Antibody substitutions against a Bosea DUF6894 protein

The surface covered by this antibody Fv lay across the strands and a neighbouring helix of a DUF6894 domain-containing protein from an unclassified Bosea. Hydrophobic side chains from both formed a patch bordered by charged residues, many of them acidic. All structures and changes in binding described here were computed, and none was measured.

Target sequence: MPLYRFAVTDGQHLDRTDAIELSSETVAVKEAHRALAELIADLPNGARAELRISVENETGEAIYQAQLTFRGEAIFAGREKDGETKL

Starting Fv: VH: QVQLVQSGAEVKKPGSSVKVSCKASGGGYYMYAISWVRQAPGQGLEYLGEVKPFSGKTNYNKKFKGRVTITADKSTSTAYMELSSLRSEDTAVYYCARGSALENLGSPEQMYWGQGTMVTVSS VL: DVVMTQSPLSLPVTLGQPASISCRSSQSLLDSDGDNYLNWFQQRPGQSPRRLIYKASTLDSGVPDRFSGSGSGTDFTLKISRVEAEDVGVYYCMQTLQLPYTFGQGTKLEIK

The predicted pose of the binder on its target:
């Protein structure tokens, strides 16, 4: 099976996986999208992220790139009290 | 080459706290989970918890009931484990380890361990 | 919590002979993806643990092929086909299916 690597950056840090066996470039692209989604899944409320992922083939050439910009915010209908202490 | 370097040995009194650092170098950091495992003298291994440095999300072993706090600093590639309300039975070597945080990538990534930090709790 | 039980706890072996270590979990470690989330670690005296096997049967990079893992569900086995002097240490199974992750008690392998 072909080998792929994934390089992820947030603009300040670059992470790169070990080589991973995947059946095709189409599958590698899907895994790149899922990787971006997994990275943002645990972000706290109000988080913002800008991520870029590159799919690299066996020779180290980038064959696909995707960018994700995420911004989450709470929408306060009726506004709840803030700072109320329990215990 | 990826390395995890932990802070030096500590001697603590019962009731105090200890904070152990784990600095990653030579490879990726924030896309992975940093886990903490301890080993009391002559005993087996015990999982404490983990942090995912990108999100700051943590998972803890409930055995420690909030005595453990695990954090990560992306800017310094350093994870921290703080254990409070120390008891003599907390005397152990504390290890950090880097494992995969991304389950959907399908391949296991090479696992790296820190050298261990001895924490001795004595009166 | 998932309880991991190893046997034997002490394993004296003659050089060149096979060794076998059993690990049993209190719950199935077989996930819906078809994988068993069971790892084997080796800890040599004075060293950090080293992963040998992940997902029950897959050798980690750089691990000699005299090591093998087998089993599924709740019963797992680590085998060493021919024990060498460098194999001395404590061996742990660990489940990674359910938090908190848990280890077996360890099996101390010694050369007799």
């Amino acid at each position: 099976m072909p080998l792929y690597r994934f390089a992820v950056t947030d603009g300040q840090h670059l992470d790169r996986t070990d080589a991973i066996e995947l059946s095709s470039e189409t599958v590698a692209v899907k895994e790149a999208h899922r990787a971006l989604a997994e990275l943002i899944a645990d972000l706290p409320n109000g988080a913002r992220a800008e991520l870029r992922i590159s799919v690299e083939n066996e020779t180290g050439e980038a064959i696909y790139q995707a960018q994700l910009t995420f911004r989450g915010e709470a929408i306060f209908a009726g506004r709840e009290k803030d700072g109320e202490t329990k215990l | 080459q990826v390395q995890l370097v932990q802070s030096g040995a500590e001697v603590k009194k019962p009731g105090s706290s200890v904070k152990v650092s784990c600095k990653a170098s030579g490879g990726g950091y924030y896309m992975y989970a940093i886990s903490w495992v301890r080993q009391a003298p002559g005993q087996g291994l015990e999982y404490l918890g983990e942090v995912k440095p990108f999100s700051g999300k943590t998972n803890y072993n409930k055995k420690f009931k909030g005595r453990v706090t695990i954090t990560a600093d992306k800017s310094t590639s350093t994870a921290y484990m703080e254990l409070s309300s120390l008891r003599s039975e907390d005397t152990a070597v504390y290890y950090c380890a880097r494992g995969s945080a991304l389950e959907n990538l399908g391949s296991p990534e090479q696992m790296y361990w820190g050298q261990g930090t001895m924490v001795t709790v004595s009166s | 919590d998932v309880v991991m039980t190893q046997s034997p706890l002490s394993l004296p072996v003659t050089l060149g002979q096979p060794a076998s270590i059993s690990c049993r979990s209190s719950q199935s470690l077989l996930d819906s993806d078809g994988d068993n989330y069971l790892n084997w670690f080796q800890q040599r005296p004075g060293q950090s643990p080293r992963r040998l096997i992940y997902k029950a049967s897959t050798l980690d990079s750089g691990v000699p092929d005299r090591f093998s893992g087998s089993g599924s569900g709740t019963d797992f086995t680590l085998k060493i086909s021919r024990v060498e002097a460098e194999d001395v240490g404590v061996y742990y199974c660990m489940q990674t299916l359910q938090l908190p992750y848990t280890f077996g008690q360890g099996t101390k392998l010694e050369i007799k």

Numbering is sequential along each chain. Binder residues are marked VH, since VL made no notable contacts, and unmarked residues are the target's. At the start, CDR-H1 ran along the strand bearing D15, CDR-H2 met L39, D42, L43 and L51, and CDR-H3 reached from R34 and E38 on the helix to F6 and I20.

The first trial modified the binder through VH Y29→V, and its predicted affinity held steady. This CDR-H1 position hydrogen-bonded to D15 through its backbone, which valine did as readily as tyrosine. Some CDR-H3 contacts rearranged, and the starting Fv remained the parent sequence.

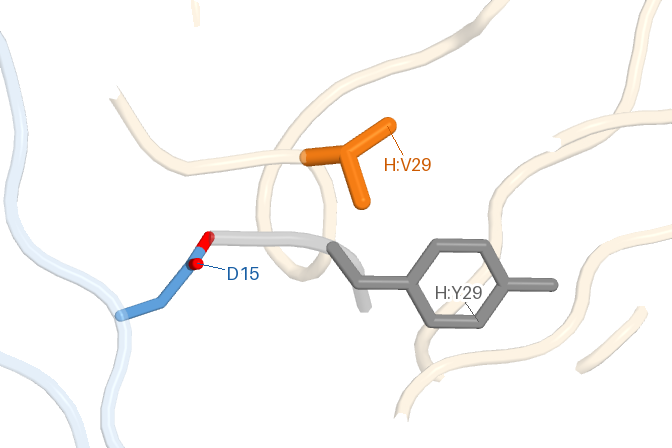
VH Y29→V beside D15, with the old side chain gray, the new one orange and the target blue. Dashes in these pictures mark polar contacts in a single prediction; the text counts only contacts that most of the models share.

Predicted affinity after VH Y29→W stood above that of the parent sequence. The backbone bond to D15 was unchanged, but elsewhere VH K74 settled against H13, VH N104 hydrogen-bonded to E38, and VH E109 bonded to the D18 backbone. The benefit of the larger ring may therefore have been indirect. Tryptophan was carried forward.

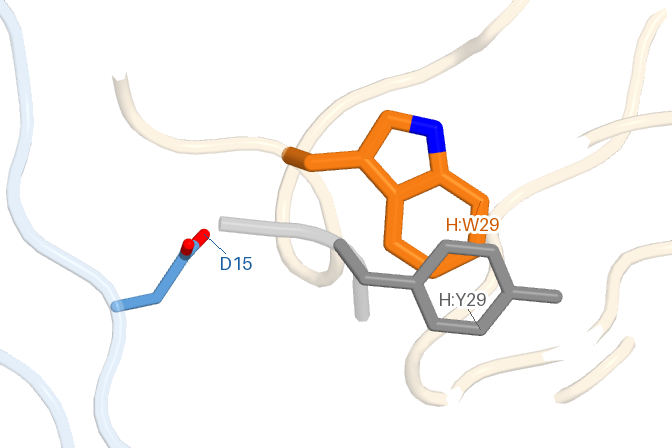
VH Y29→W beside target D15.

The binder was next altered by VH G28→K + Y112→H, and its modelled grip was greatly loosened. VH G28 had shared a main-chain hydrogen bond with R16, while VH Y112 in CDR-H3 had only grazed D18. The variant could not be placed reliably on the target, so neither substitution could be singled out.

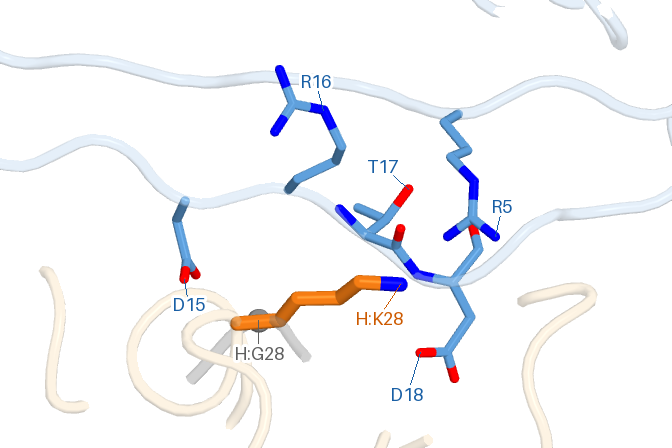
VH G28→K laid onto the earlier pose, near target D15, R16, T17 and D18.

With VH G28→S alone, predicted affinity fell. Serine lay against D15 and still bonded to the R16 backbone, but the glycine's backbone-to-backbone link was gone. Glycine permits conformations that other residues find costly, and this close approach to the strand may have depended on one.

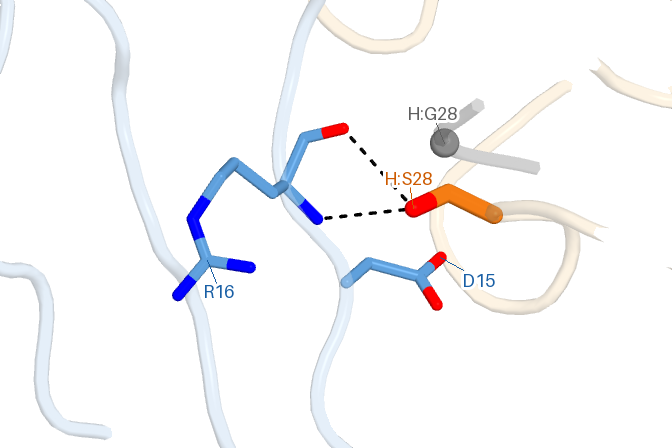
VH G28→S with target D15 and R16.

After VH W29→Y + Y30→I + K52→E, computed affinity stood about level with that of the parent sequence. VH Y30 had rested on H13 and D15, and isoleucine also reached V8, T9, D10 and L39, while VH Y29 touched H13. In CDR-H2, however, glutamate replaced a salt bridge to D42 with like charges at close range. The pose shifted, and VH R98 lost its salt bridge to D18. Gains and losses may have cancelled, and the set was not kept.

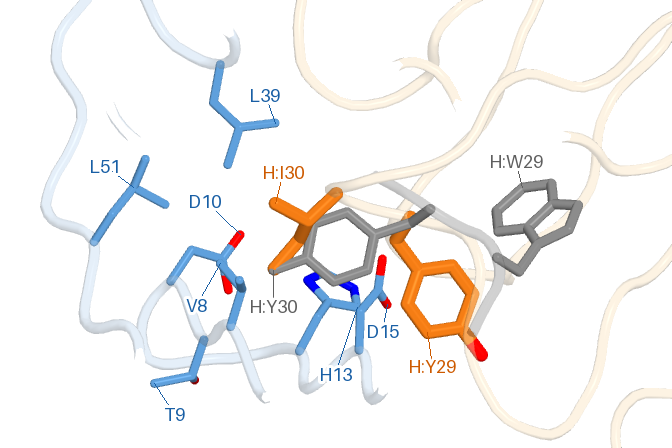
VH W29→Y + Y30→I among target V8, D10, H13, D15 and L39.

VH G28→N + N104→M loosened the predicted grip. Asparagine contacted R16 without preserving the glycine's main-chain pairing. Methionine, in CDR-H3, lay along R34 and E38 but gave up the hydrogen bond to E38. Either loss could have mattered, though the first echoed the serine trial.

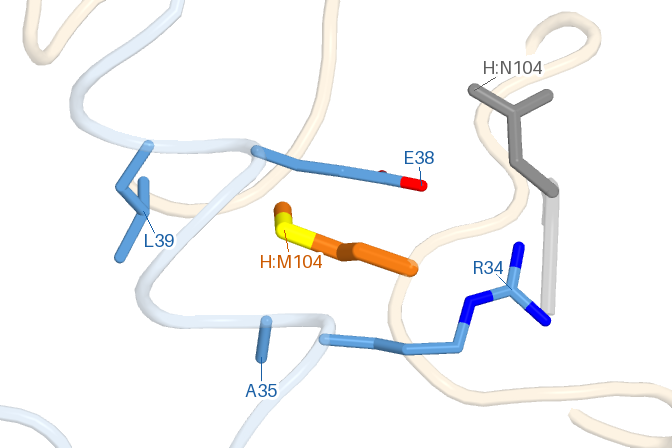
VH N104→M near target R34 and E38, with the old binder laid onto the new pose.

The next trial introduced VH G27→K + A101→T + E109→Q, and expected affinity dropped. The lysine, like the glycine before it, only brushed R16, and the threonine scarcely reached E38 and L39. Glutamine removed a negative charge near D18, but also lost the glutamate's bond to that backbone and its packing against T17 and I20. VH W29 lost its bond to D15 as well, so any electrostatic relief was apparently outweighed.

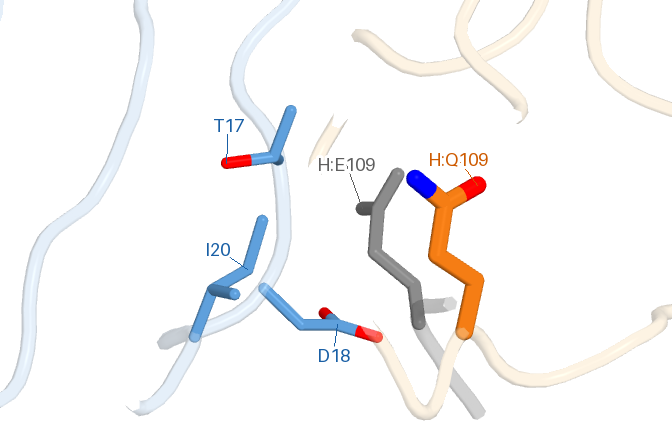
VH E109→Q with target T17, D18 and I20.

Modelled affinity after VH S107→Y was about that of the parent sequence, which was retained. Serine had skimmed I20 and E21, whereas the ring lay against I20 and L22. This added CDR-H3 contact at the rim of the site brought no clear return.

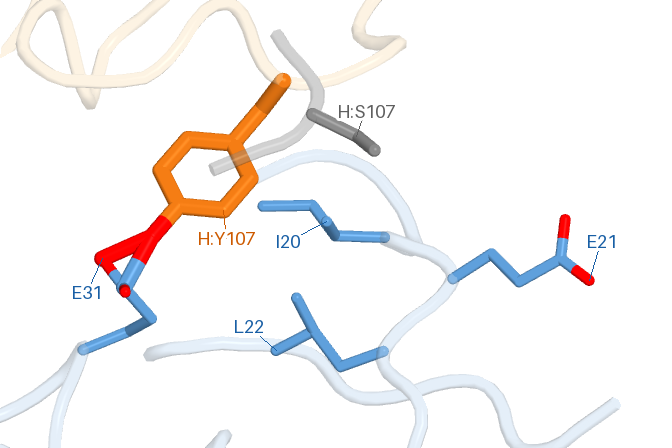
VH S107→Y near target I20, E21 and L22.

The binder was then changed by VH G27→Q + Y30→K + M31→V, and its predicted hold weakened sharply. No dependable pose emerged. In the parent sequence, VH Y30 and VH M31 both bonded to D15 through their backbones, and the methionine spread over V8 and D15 to T17. A charge and a short branched side chain plausibly disrupted this stretch, although their effects were not separated.

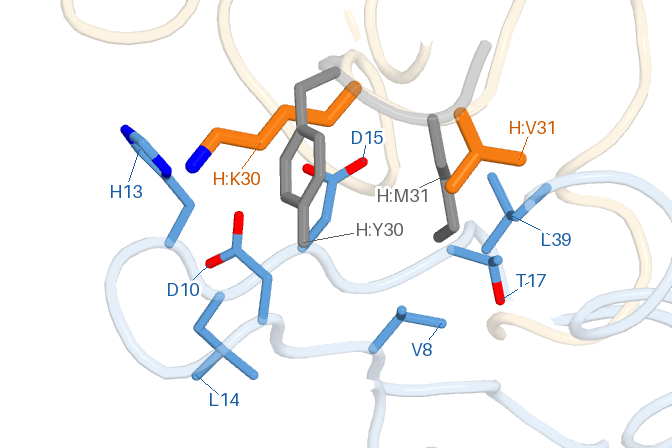
VH Y30→K + M31→V laid onto the earlier pose, near target V8, H13, D15 and T17.

With VH M31→K + K57→H, computed affinity fell steeply, again without a trustworthy pose. Lysine would put a charge where methionine had covered V8, and a mostly neutral histidine would be a poor replacement in the salt bridge from VH K57 to D42. Both explanations were inferences from the old contacts.

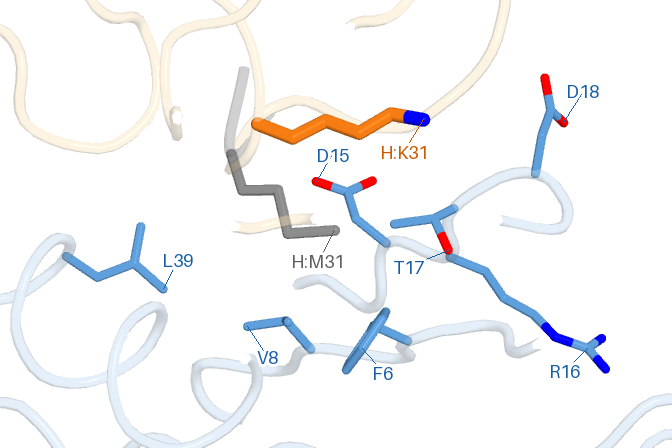
VH M31→K near target F6, V8, D15 and T17.

Predicted affinity after VH Q110→N stood roughly level with that of the parent sequence. Both amides made only glancing contact with D18, so shortening this CDR-H3 side chain changed little, and it was not adopted.

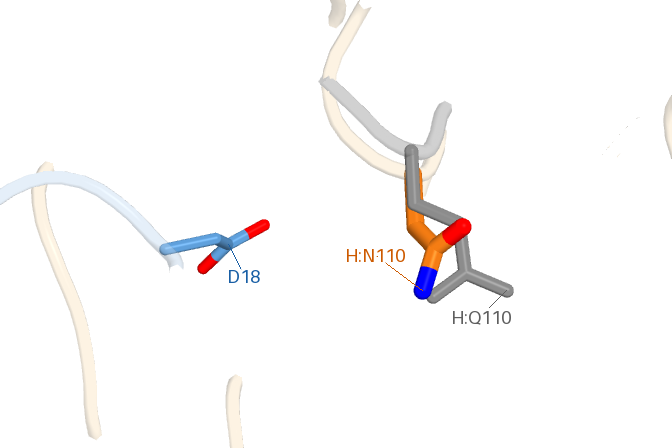
VH Q110→N beside target D18.

The binder was altered by VH Y30→I + N104→H, and its modelled grip tightened. Isoleucine again kept the backbone bond to D15 and extended the packing to V8, T9, D10 and L39, this time with VH K52 intact. Histidine lay against R34 and E38, bonding to the latter through its backbone. The fit of a branched hydrophobic residue between strand and helix was an attractive explanation, though it was not tested alone. The pair entered the parent sequence.

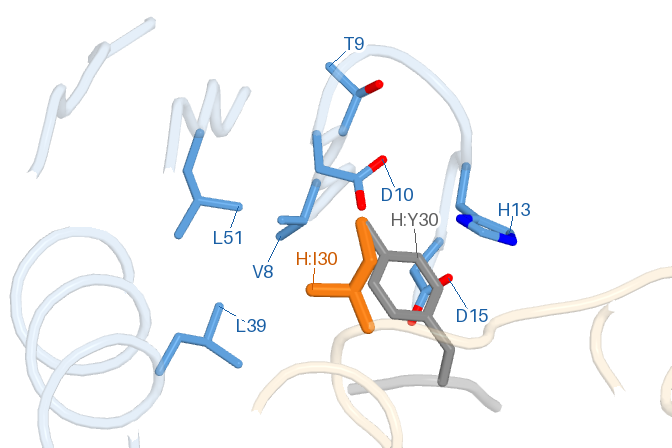
VH Y30→I among target V8, T9, D10, H13, D15 and L39.

When VH H104→D was tried, expected affinity held steady. Aspartate left R34 and E38 for E31, despite their shared negative charge, while VH L105 gained contact with I20 and VH Q110 a backbone bond to D18. Histidine stayed, but its particular contacts seemed dispensable.

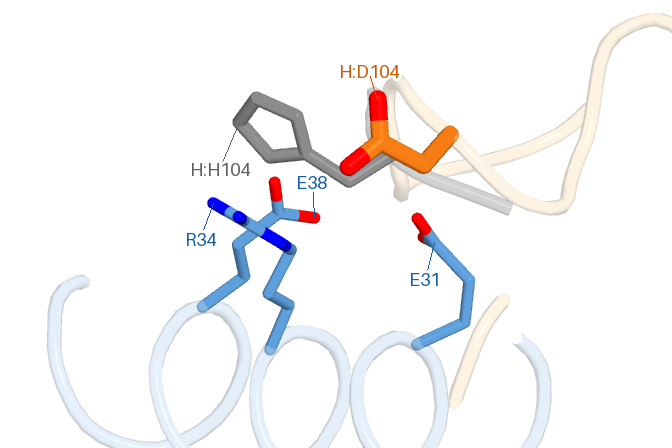
VH H104→D with target E31, R34 and E38.

After VH I30→E + S55→R, predicted affinity stood far below that of the parent sequence, and the variant had no convincing placement. Glutamate would bring a negative charge against V8 and L39, close to acidic D10 and D15. Arginine might crowd the spot where the small CDR-H2 serine had met D42 and L43.

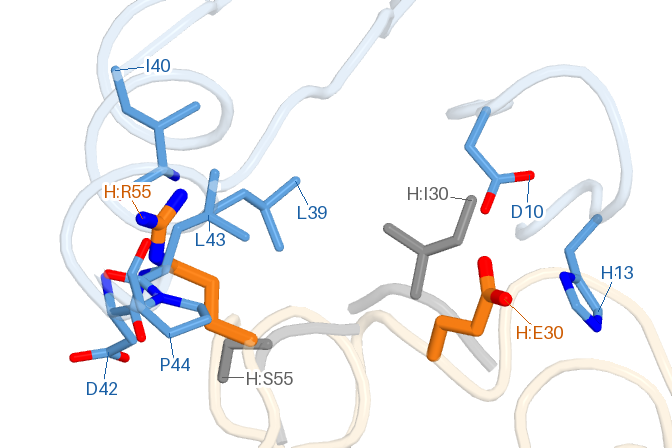
VH I30→E + S55→R laid onto the earlier pose, near target D10, L39, D42 and L43.

VH M31→Y loosened the computed grip. Tyrosine kept the methionine's packing with V8, D15 and T17 and its backbone bond, so the local contacts did not explain the loss. A rigid ring may simply have fitted less well than a flexible chain.

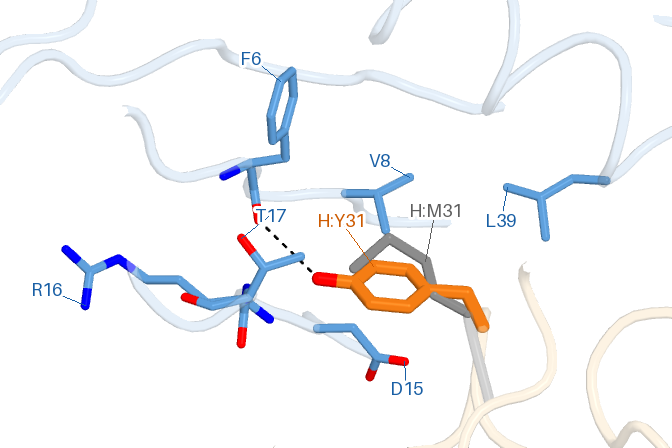
VH M31→Y against target V8, D15 and T17.

The binder was modified through VH M31→D + E103→D + G106→L, and its predicted affinity fell a long way. VH D31 retained the backbone bond to D15 but none of the methionine's packing. In CDR-H3, VH D103 and VH H104 lost the backbone bonds to E38, and the new leucine met F6 while VH L105 left it. The damage thus appeared to involve both strand and helix.

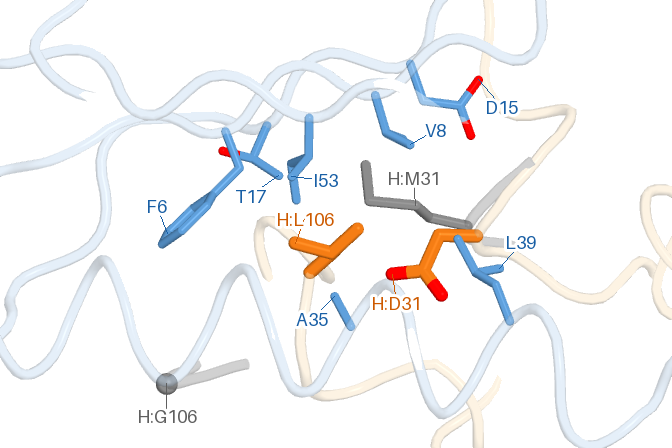
VH M31→D + G106→L near target F6, V8, D15 and T17.

Modelled affinity after VH W29→Y + E103→K + S107→Y stood above that of the parent sequence, and all three were kept. The contacts offered little explanation: VH Y29 met H13 and D15 as tryptophan had, VH K103 preserved the backbone bond to E38, and VH Y107 found no lasting partner. Exchanging a negative charge for a positive one near the acidic helix may have helped, but that substitution was not isolated.

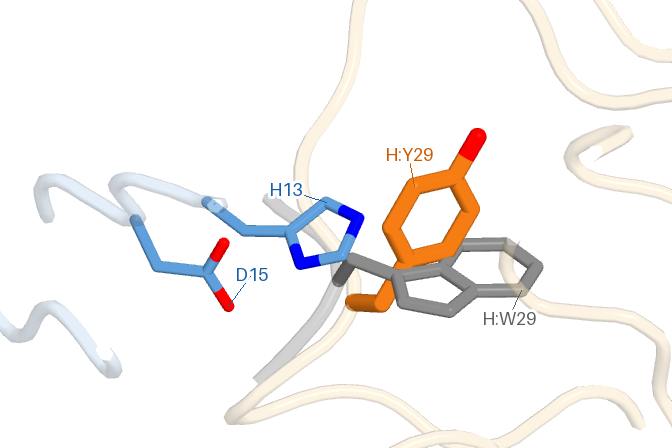
VH W29→Y beside target H13 and D15.

The binder was altered by VH I30→L + H104→R, and its predicted grip slackened. Leucine kept D10, H13 and D15 but lost V8, T9 and L39, suggesting that the position of the branch mattered. Arginine formed a salt bridge with E31, but traded the histidine's hydrogen bond to R34 for a close like charge. Either could have been responsible, and neither was kept.

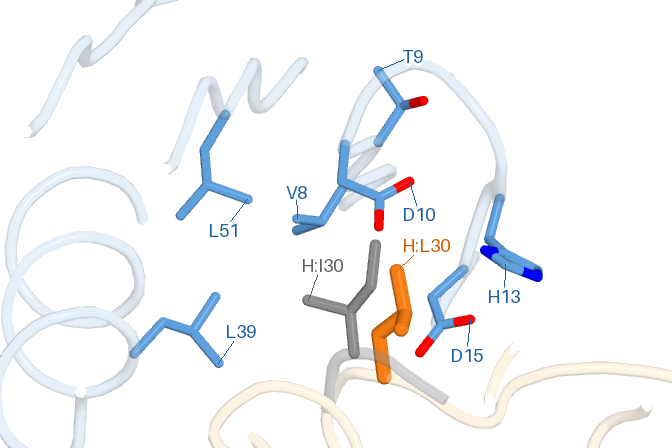
VH I30→L among target V8, T9, D10, H13, D15 and L39.

The best design overall carried VH Y30→I + E103→K + N104→H + S107→Y, with VH position 29 back at tyrosine. Its predicted binding was far better than that of the starting Fv, and its interface was modelled with moderate confidence.

Final Fv: VH: QVQLVQSGAEVKKPGSSVKVSCKASGGGYIMYAISWVRQAPGQGLEYLGEVKPFSGKTNYNKKFKGRVTITADKSTSTAYMELSSLRSEDTAVYYCARGSALKHLGYPEQMYWGQGTMVTVSS VL: DVVMTQSPLSLPVTLGQPASISCRSSQSLLDSDGDNYLNWFQQRPGQSPRRLIYKASTLDSGVPDRFSGSGSGTDFTLKISRVEAEDVGVYYCMQTLQLPYTFGQGTKLEIK

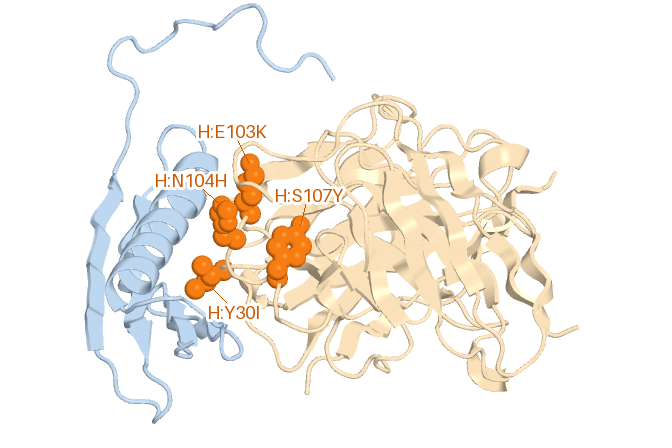
The final complex, with the target pale blue, the binder pale orange and side chains that differ from the start as orange spheres.

The predictions favored a binder whose CDR-H1 backbone lay closely along D15 and R16, with glycine at VH 28, isoleucine at VH 30 reaching V8 and L39, and flexible, hydrophobic methionine at VH 31. VH 29 was more tolerant. Around the helix, the favored design kept VH K52 and VH K57 opposite D42, with VH F54, VH L102 and VH L105 covering hydrophobic surface that included L39 and F6, although those three were never varied. Lysine at VH 103 and histidine at VH 104 suited the neighbourhood of E38 and R34, with less evidence for either individually. The changes to avoid, judged partly from combined substitutions, were a side chain at VH 28, a charge at VH 30 or VH 31, a bulky ring at VH 31, and loss of the positive charges facing D42.